User: The target is the sporulation protein SsgA, or possibly one domain of it: MHALTTPITMRLITGERHTRDLDVAWSYRPDDPCVISLDFRGSGSDAVWELSRDLLAAGVRTPAGEGDVHVSPFDGTRTLIALGGVEGVALLAVRTEELDRFLAATDELVPAGSEHSRIDWDHDLARLLAG

The starting nanobody is: QVQLQESGGGLVQAGGSLRLSCAASGRTFGIRIVGWFRQAPGKEREFVAAVQWSGDNTYYADSVKGRFTISRDNAKNTVFLQMNSLKPEDTAVYYCAGVARREGGDDGGTDTYWGKGTQVTVSS

Co-folded model of the target and the binder:
């Protein structure tokens, strides 16, 4: 199954009045159905972030966080994503409509709640038993 | 990275019950399967039970079928082992283990993560 990849502009907030737009590649793989990848390497960074699909969906509606990632409504049209790295926190705003469209596209590939249908139980069990 | 921490071990009389917990932290959305193993003194570590992280599949060792139940609470990233009708031969250190997707790998690679174990002692 092919990955879904879409460029989405995100706004990096670098100071009180300073922002920078980044083109970020958002990817989803049906064979890794709980994960969304944000690839910043096209914007002069070497970072790729892996986020929970469920966290992103929850964070659009109300503030939500897991580990180094926090997602919350920012204003009426944008969603704020905070990524905590070793050098500090990156604050990124994305249009909620674009985020929702991407999440809907992932849901068409693997409906939320049906992720287990894409996970190979026998392979995972064999891996567990071998270790 | 995934970290697993067991709890709920202790001393119980034969015929009694205990419930073990395995709390997962870190990159838990990458977890595929979690299981319990046990090791008695002088014996090899043996499989007990496993549950699919994002689904309903389970698997049990024959020696515990009908007595032990594995379950999960995804809201708390926790897997449980309910142990009923305990026997002295169930005495062991119980370990939680999980298979999770390797961070940054897009080849489908996985790693196995282990907890530190919790002691269960069943007295007659």
């Amino acid at each position: 199954m092919h990955a879904l990849t879409t460029p989405i502009t995100m706004r990096l907030i670098t100071g009180e009045r300073h922002t920078r737009d980044l083109d970020v590649a958002w990817s989803y793989r049906p064979d890794d159905p709980c994960v969304i990848s944000l690839d910043f390497r096209g914007s002069g960074s070497d970072a790729v972030w892996e986020l929970s699909r469920d966290l992103l969906a929850a964070g659009v509606r109300t503030p939500a966080g897991e580990g180094d990632v926090h997602v919350s409504p920012f204003d009426g049209t944008r969603t704020l994503i905070a990524l905590g790295g070793v050098e500090g926190v990156a604050l990124l705003a994305v249009r909620t409509e674009e985020l929702d469209r991407f999440l809907a596209a992932t849901d068409e590939l693997v409906p939320a709640g049906s992720e287990h249908s894409r996970i190979d139980w026998d392979h995972d069990l064999a891996r567990l038993l071998a270790g | 990275q995934v970290q697993l921490q067991e709890s709920g071990g202790g001393l119980v009389q034969a015929g009694g019950s205990l419930r073990l917990s395995c709390a997962a932290s870190g990159r838990t959305f990458g977890i595929r399967i979690v299981g319990w193993f046990r090791q008695a003194p002088g014996k090899e570590r043996e499989f007990v039970a496993a549950v699919q992280w994002s689904g309903d599949n389970t698997y049990y060792a024959d020696s515990v079928k009908g007595r032990f139940t594995i379950s999960r609470d995804n809201a708390k990233n926790t897997v449980f082992l309910q142990m009923n009708s305990l026997k002295p031969e169930d005495t062991a250190v119980y370990y939680c283990a999980g298979v999770a997707r390797r961070e940054g790998g897009d080849d489908g690679g996985t790693d196995t993560y282990w907890g530190k174990g919790t002691q269960v002692t069943v007295s007659s």

How does it sit?

Expert: Every structure and binding verdict here is computed, not measured. Numbering is sequential along each chain, with no antibody scheme.

The nanobody's Ile33, Phe37, Phe47, Gln52, Asn57, Tyr59 and Val99 cover a helical target surface that includes Trp121, Leu125, Leu128 and Leu129. Its Phe29 rests on the target's Val35 and strand residues Glu50 to Ser52. Binder Arg27 and Arg101 form salt bridges with target Glu50, while binder Thr110 and Thr112 hydrogen-bond to target Arg127.

User: Is there any binding penalty from making F29G, I33Y and D107Y together?

Expert: Yes, a large predicted one, with no reliable pose. Glycine removes the Phe29 ring from the target's strands, and tyrosine may be too bulky where Ile33 meets target Trp121, Asp124, Leu125 and Leu128. Binder Asp107 has no stable contact to lose. The trial cannot single out one mutation.

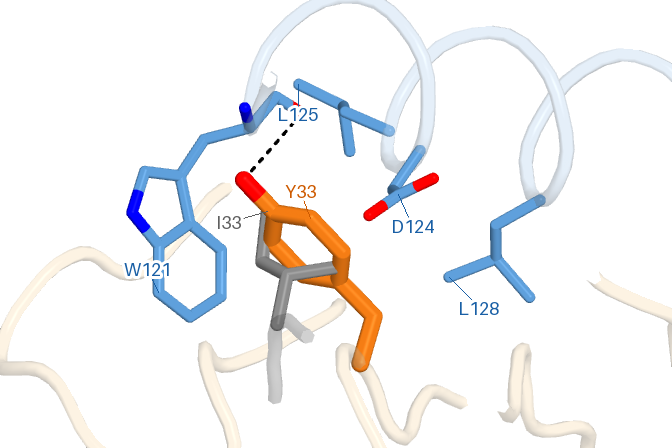
I33Y beside target Trp121, Asp124, Leu125 and Leu128, with the old side chain gray, the new one orange and target residues blue. Each close-up shows one of several predicted models, with close polar atoms joined by dashes; the text counts only contacts that most of the models share.

User: How does the E103V variant bind compared with the baseline, our best design so far?

Expert: About equally, as modelled. This CDR3 glutamate only grazes target Glu50, and valine leans on target Val48 instead. Any benefit may be offset by binder Arg102 approaching the likewise positive target Arg127. The starting design remains the baseline.

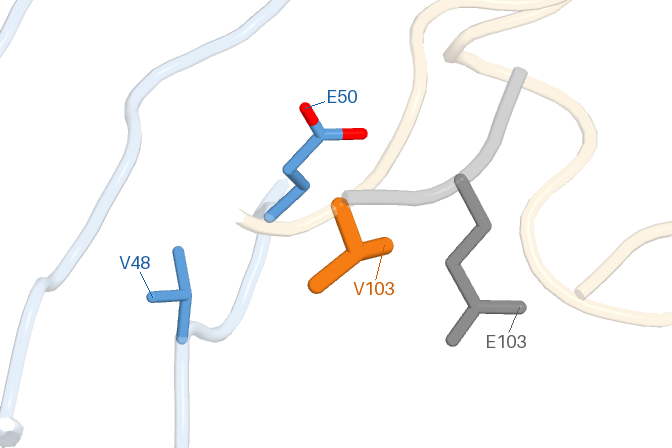
E103V with target Val48 and Glu50.

User: Does D106A push affinity up or down?

Expert: Neither, by prediction, so it is dropped. Aspartate and alanine both just brush target Arg29, suggesting the charge matters little. Binder Gly104 gains a backbone hydrogen bond to target Glu50, without evident benefit.

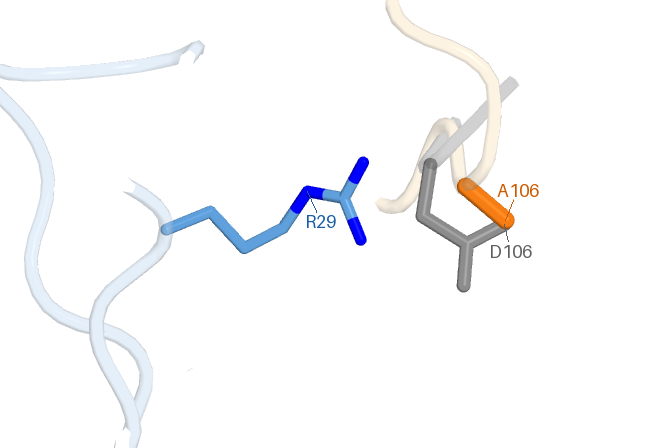
D106A with target Arg29.

User: Would you call V34M a stronger or weaker binder?

Expert: Neither; it is expected to be comparable and is left out. Both side chains at this CDR1 position hardly reach target Leu128, so methionine's length adds little.

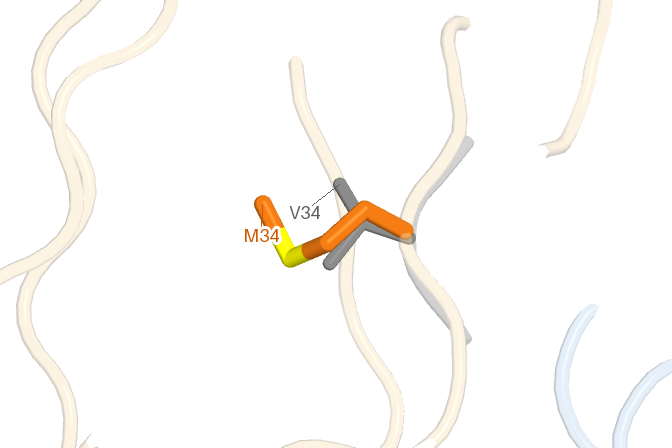
V34M, with no target residue near enough to draw.

User: Does T112P carry a penalty?

Expert: None is predicted, and no bonus, so threonine stays. Proline gives up the hydrogen bond to target Arg127 and rests against target Gly131. Possibly compensating, binder Ala100 bonds to Arg127 through its backbone, and binder Arg32 reaches target Ile119.

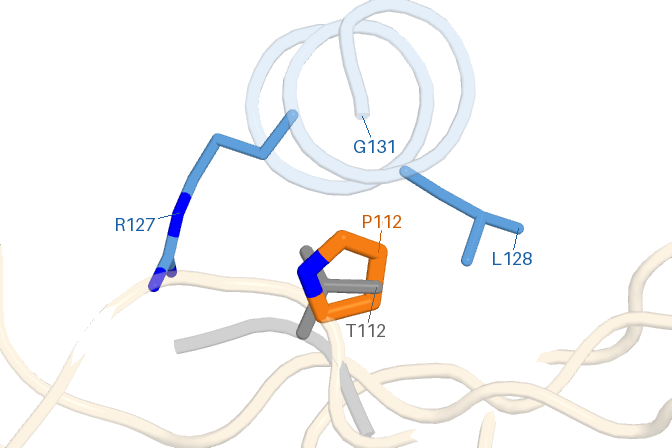
T112P with target Arg127, Leu128 and Gly131.

User: Describe how G55D binds relative to the baseline.

Expert: More weakly, according to the prediction, so it is rejected. Gly55 in CDR2 skims target His116, and with aspartate no dependable pose emerges. That light contact explains little; the loop may need glycine's backbone freedom.

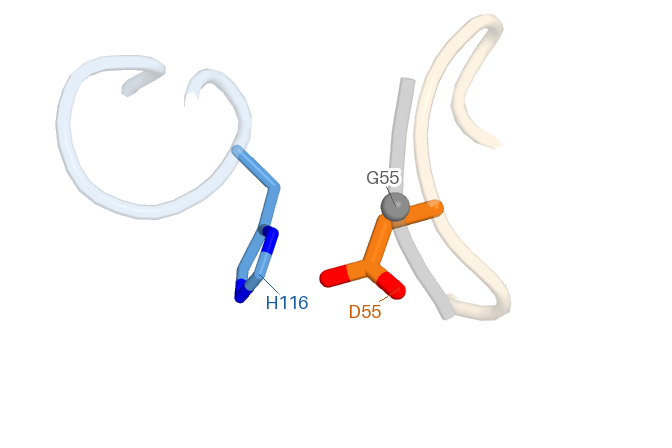
G55D with target His116.

User: Which way does G35W move affinity?

Expert: Sharply down, as computed, and it is discarded. Binder Gly35 lies just within reach of target Leu128. Tryptophan yields no trustworthy pose, probably because its rings need space that the target helix occupies.

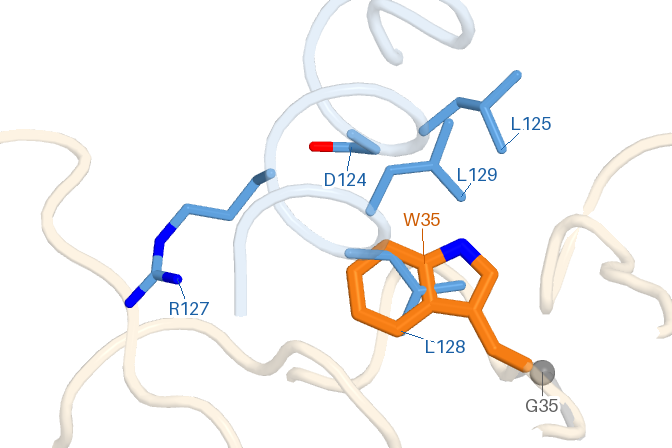
G35W, laid onto the earlier design's pose, with target Asp124, Leu125, Arg127, Leu128 and Leu129.

User: Is G98V stronger or weaker?

Expert: Its predicted binding is comparable, so the baseline stands. Gly98 in CDR3 grazes target Leu128, while valine makes no lasting contact. This glycine position apparently has room for a side chain.

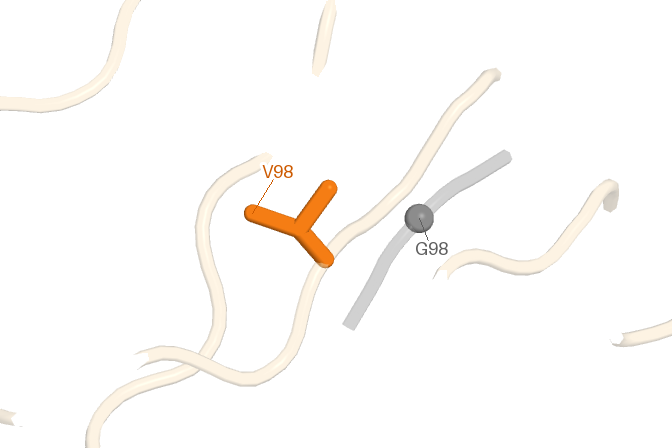
G98V, with no target residue near enough to draw.

User: Any binding cost from T110I?

Expert: No predicted cost or gain, and it is not kept. Thr110's hydrogen bonds to target Arg127 give way to isoleucine lying against that arginine, and binder Thr112 loses its bond too. These exposed bonds seem replaceable, perhaps because water competes for them.

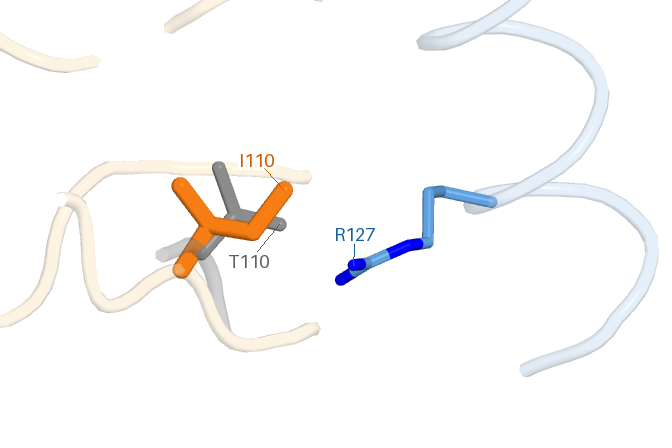
T110I with target Arg127, the old binder laid onto the new pose.

User: How does T112S compare?

Expert: It is modelled to bind like the baseline, which stays. Serine retains a hydroxyl but only brushes target Arg127. As with proline, Thr112's hydrogen bond appears dispensable.

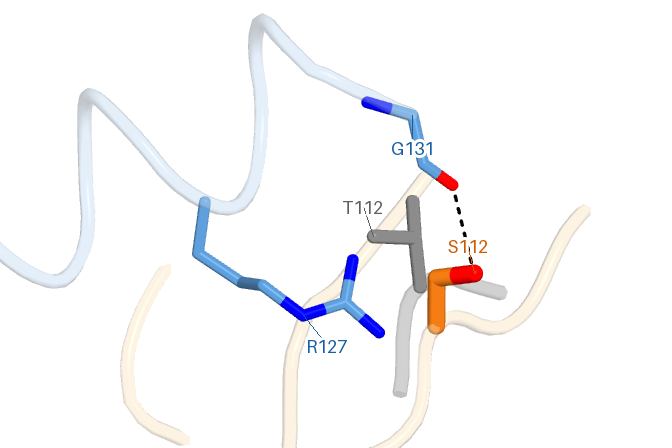
T112S with target Arg127 and Gly131.

User: Does I33Q raise or lower affinity?

Expert: It lowers predicted affinity greatly and is rejected. Ile33 nestles among target Trp121, Asp124, Leu125 and Leu128, whereas glutamine gives no credible pose. A polar amide probably suits this largely oily patch poorly. Tyrosine here may likewise have contributed to the first trial's loss.

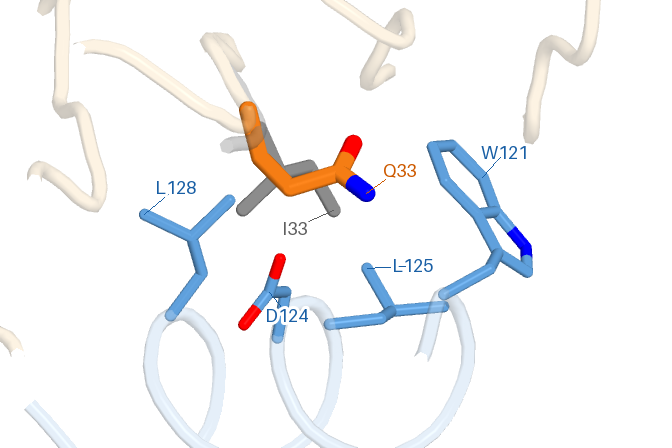
I33Q with target Trp121, Asp124, Leu125 and Leu128.

User: Would S54F, R101G and E103V together make a stronger or weaker binder?

Expert: Stronger, by prediction, and this becomes the baseline. In CDR2, Ser54's backbone hydrogen bond to target His116 gives way to a ring against target Cys34 and Ile119. Binder Arg32 also reaches Ile119. Gly101 forfeits salt bridges to target Asp32 and Glu50, Val103 has no persistent contact, and both CDR3 threonines lose their bonds to target Arg127.

New hydrophobic burial plausibly outweighs those losses. E103V alone was neutral, but the other mutations are not tested separately, so the credit cannot be assigned.

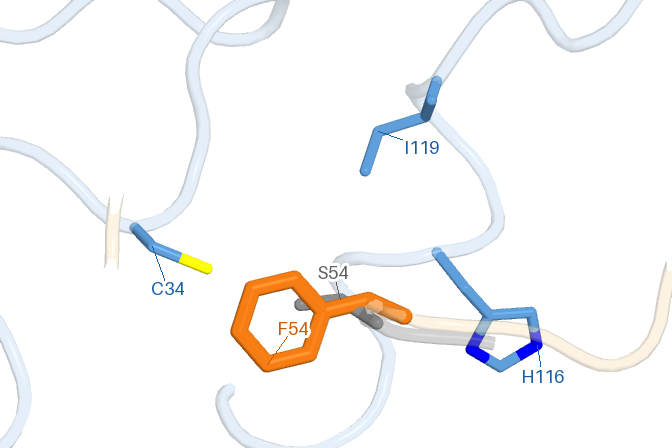
S54F with target Cys34, His116 and Ile119.

User: Is there a penalty for adding N57T?

Expert: None; it is a predicted bonus and joins the baseline. Threonine gives up Asn57's contact with target Trp121, but binder Phe54 now reaches Trp121 and target Glu115, and binder Phe37 reaches target Leu129. Binder Arg102 also leaves the like-charged target Arg29. Threonine may help by letting its neighbours settle closer.

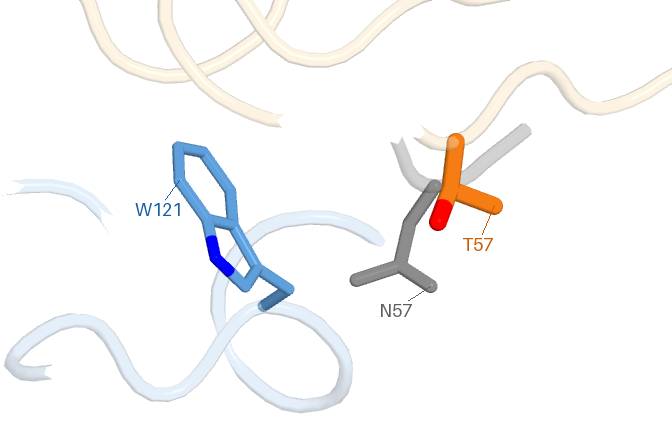
N57T with target Trp121.

User: How does a variant with G30S, F54S and V103R bind?

Expert: Far more weakly than the baseline, as modelled, so none is kept. Binder Ser30 loses glycine's faint contact with target Val35. Binder Arg103 still touches target Glu50 and adds a hydrogen bond to target Val48's backbone. Ser54 merely skims the site Phe54 fills, and binder Arg32 loses target Ile119. Removing the ring is the likeliest cause, though the trial does not isolate it.

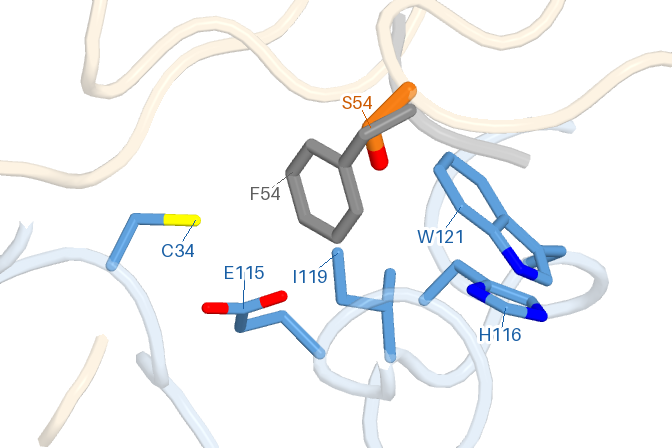
F54S with target Cys34, Glu115, His116, Ile119 and Trp121.

User: Does D107N send affinity up or down?

Expert: Up, in the prediction, and it is kept. Neither side chain holds a target contact, so the effect looks indirect. Binder Val99 gains target Asp124, and binder Ala100 bonds through its backbone to target Arg127. Thr110's bonds to that arginine, which had returned in the baseline, disappear. Binder Arg102 moves away from Arg127 while binder Arg32 approaches it. Removing a charge may reshape CDR3, but these mixed changes do not clearly explain the gain.

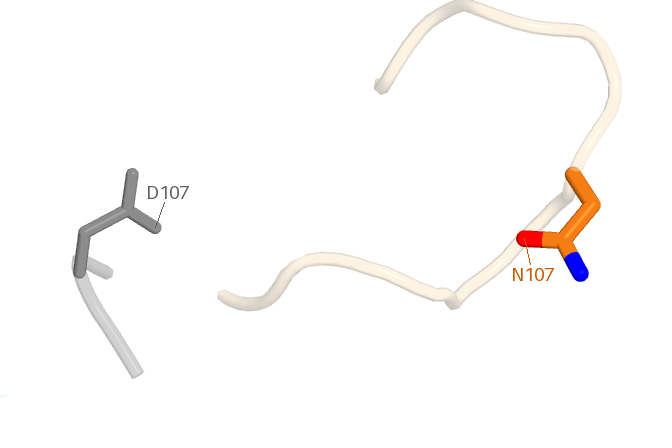
D107N, the old binder laid onto the new pose, with no target residue near enough to draw.

User: Which design is best overall?

Expert: The one carrying S54F, N57T, R101G, E103V and D107N: QVQLQESGGGLVQAGGSLRLSCAASGRTFGIRIVGWFRQAPGKEREFVAAVQWFGDTTYYADSVKGRFTISRDNAKNTVFLQMNSLKPEDTAVYYCAGVAGRVGGDNGGTDTYWGKGTQVTVSS

It is predicted to bind far better than the start, with moderate confidence in the interface.

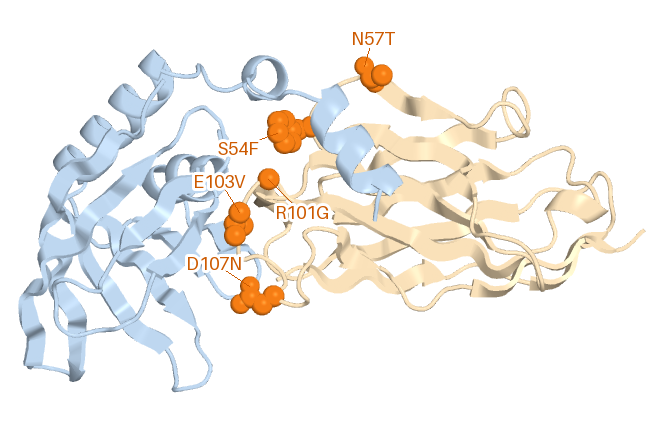
The final complex, target pale blue and binder pale orange, with side chains that differ from the start as orange spheres.

User: What does this target want from a binder?

Expert: The predictions favor hydrophobic coverage of its helical face. Binder position 33 suits an aliphatic side chain against target Trp121 and Leu125, while Phe37, Phe47, Tyr59 and Val99 cover the target's leucines. Position 54 appears to favor an aromatic ring among target Cys34, His116, Ile119 and Trp121, supported by threonine at binder position 57.

The best model also keeps binder Phe29 on the strands and asparagine at 107. Its Arg27 and Arg102 pair with target Glu50, and its Arg32 with target Asp32 and Asp124, though these salt bridges are not tested individually. Side-chain hydrogen bonds to target Arg127 seem optional. The predictions argue against a polar side chain at binder position 33, bulk at 35 and aspartate in place of Gly55.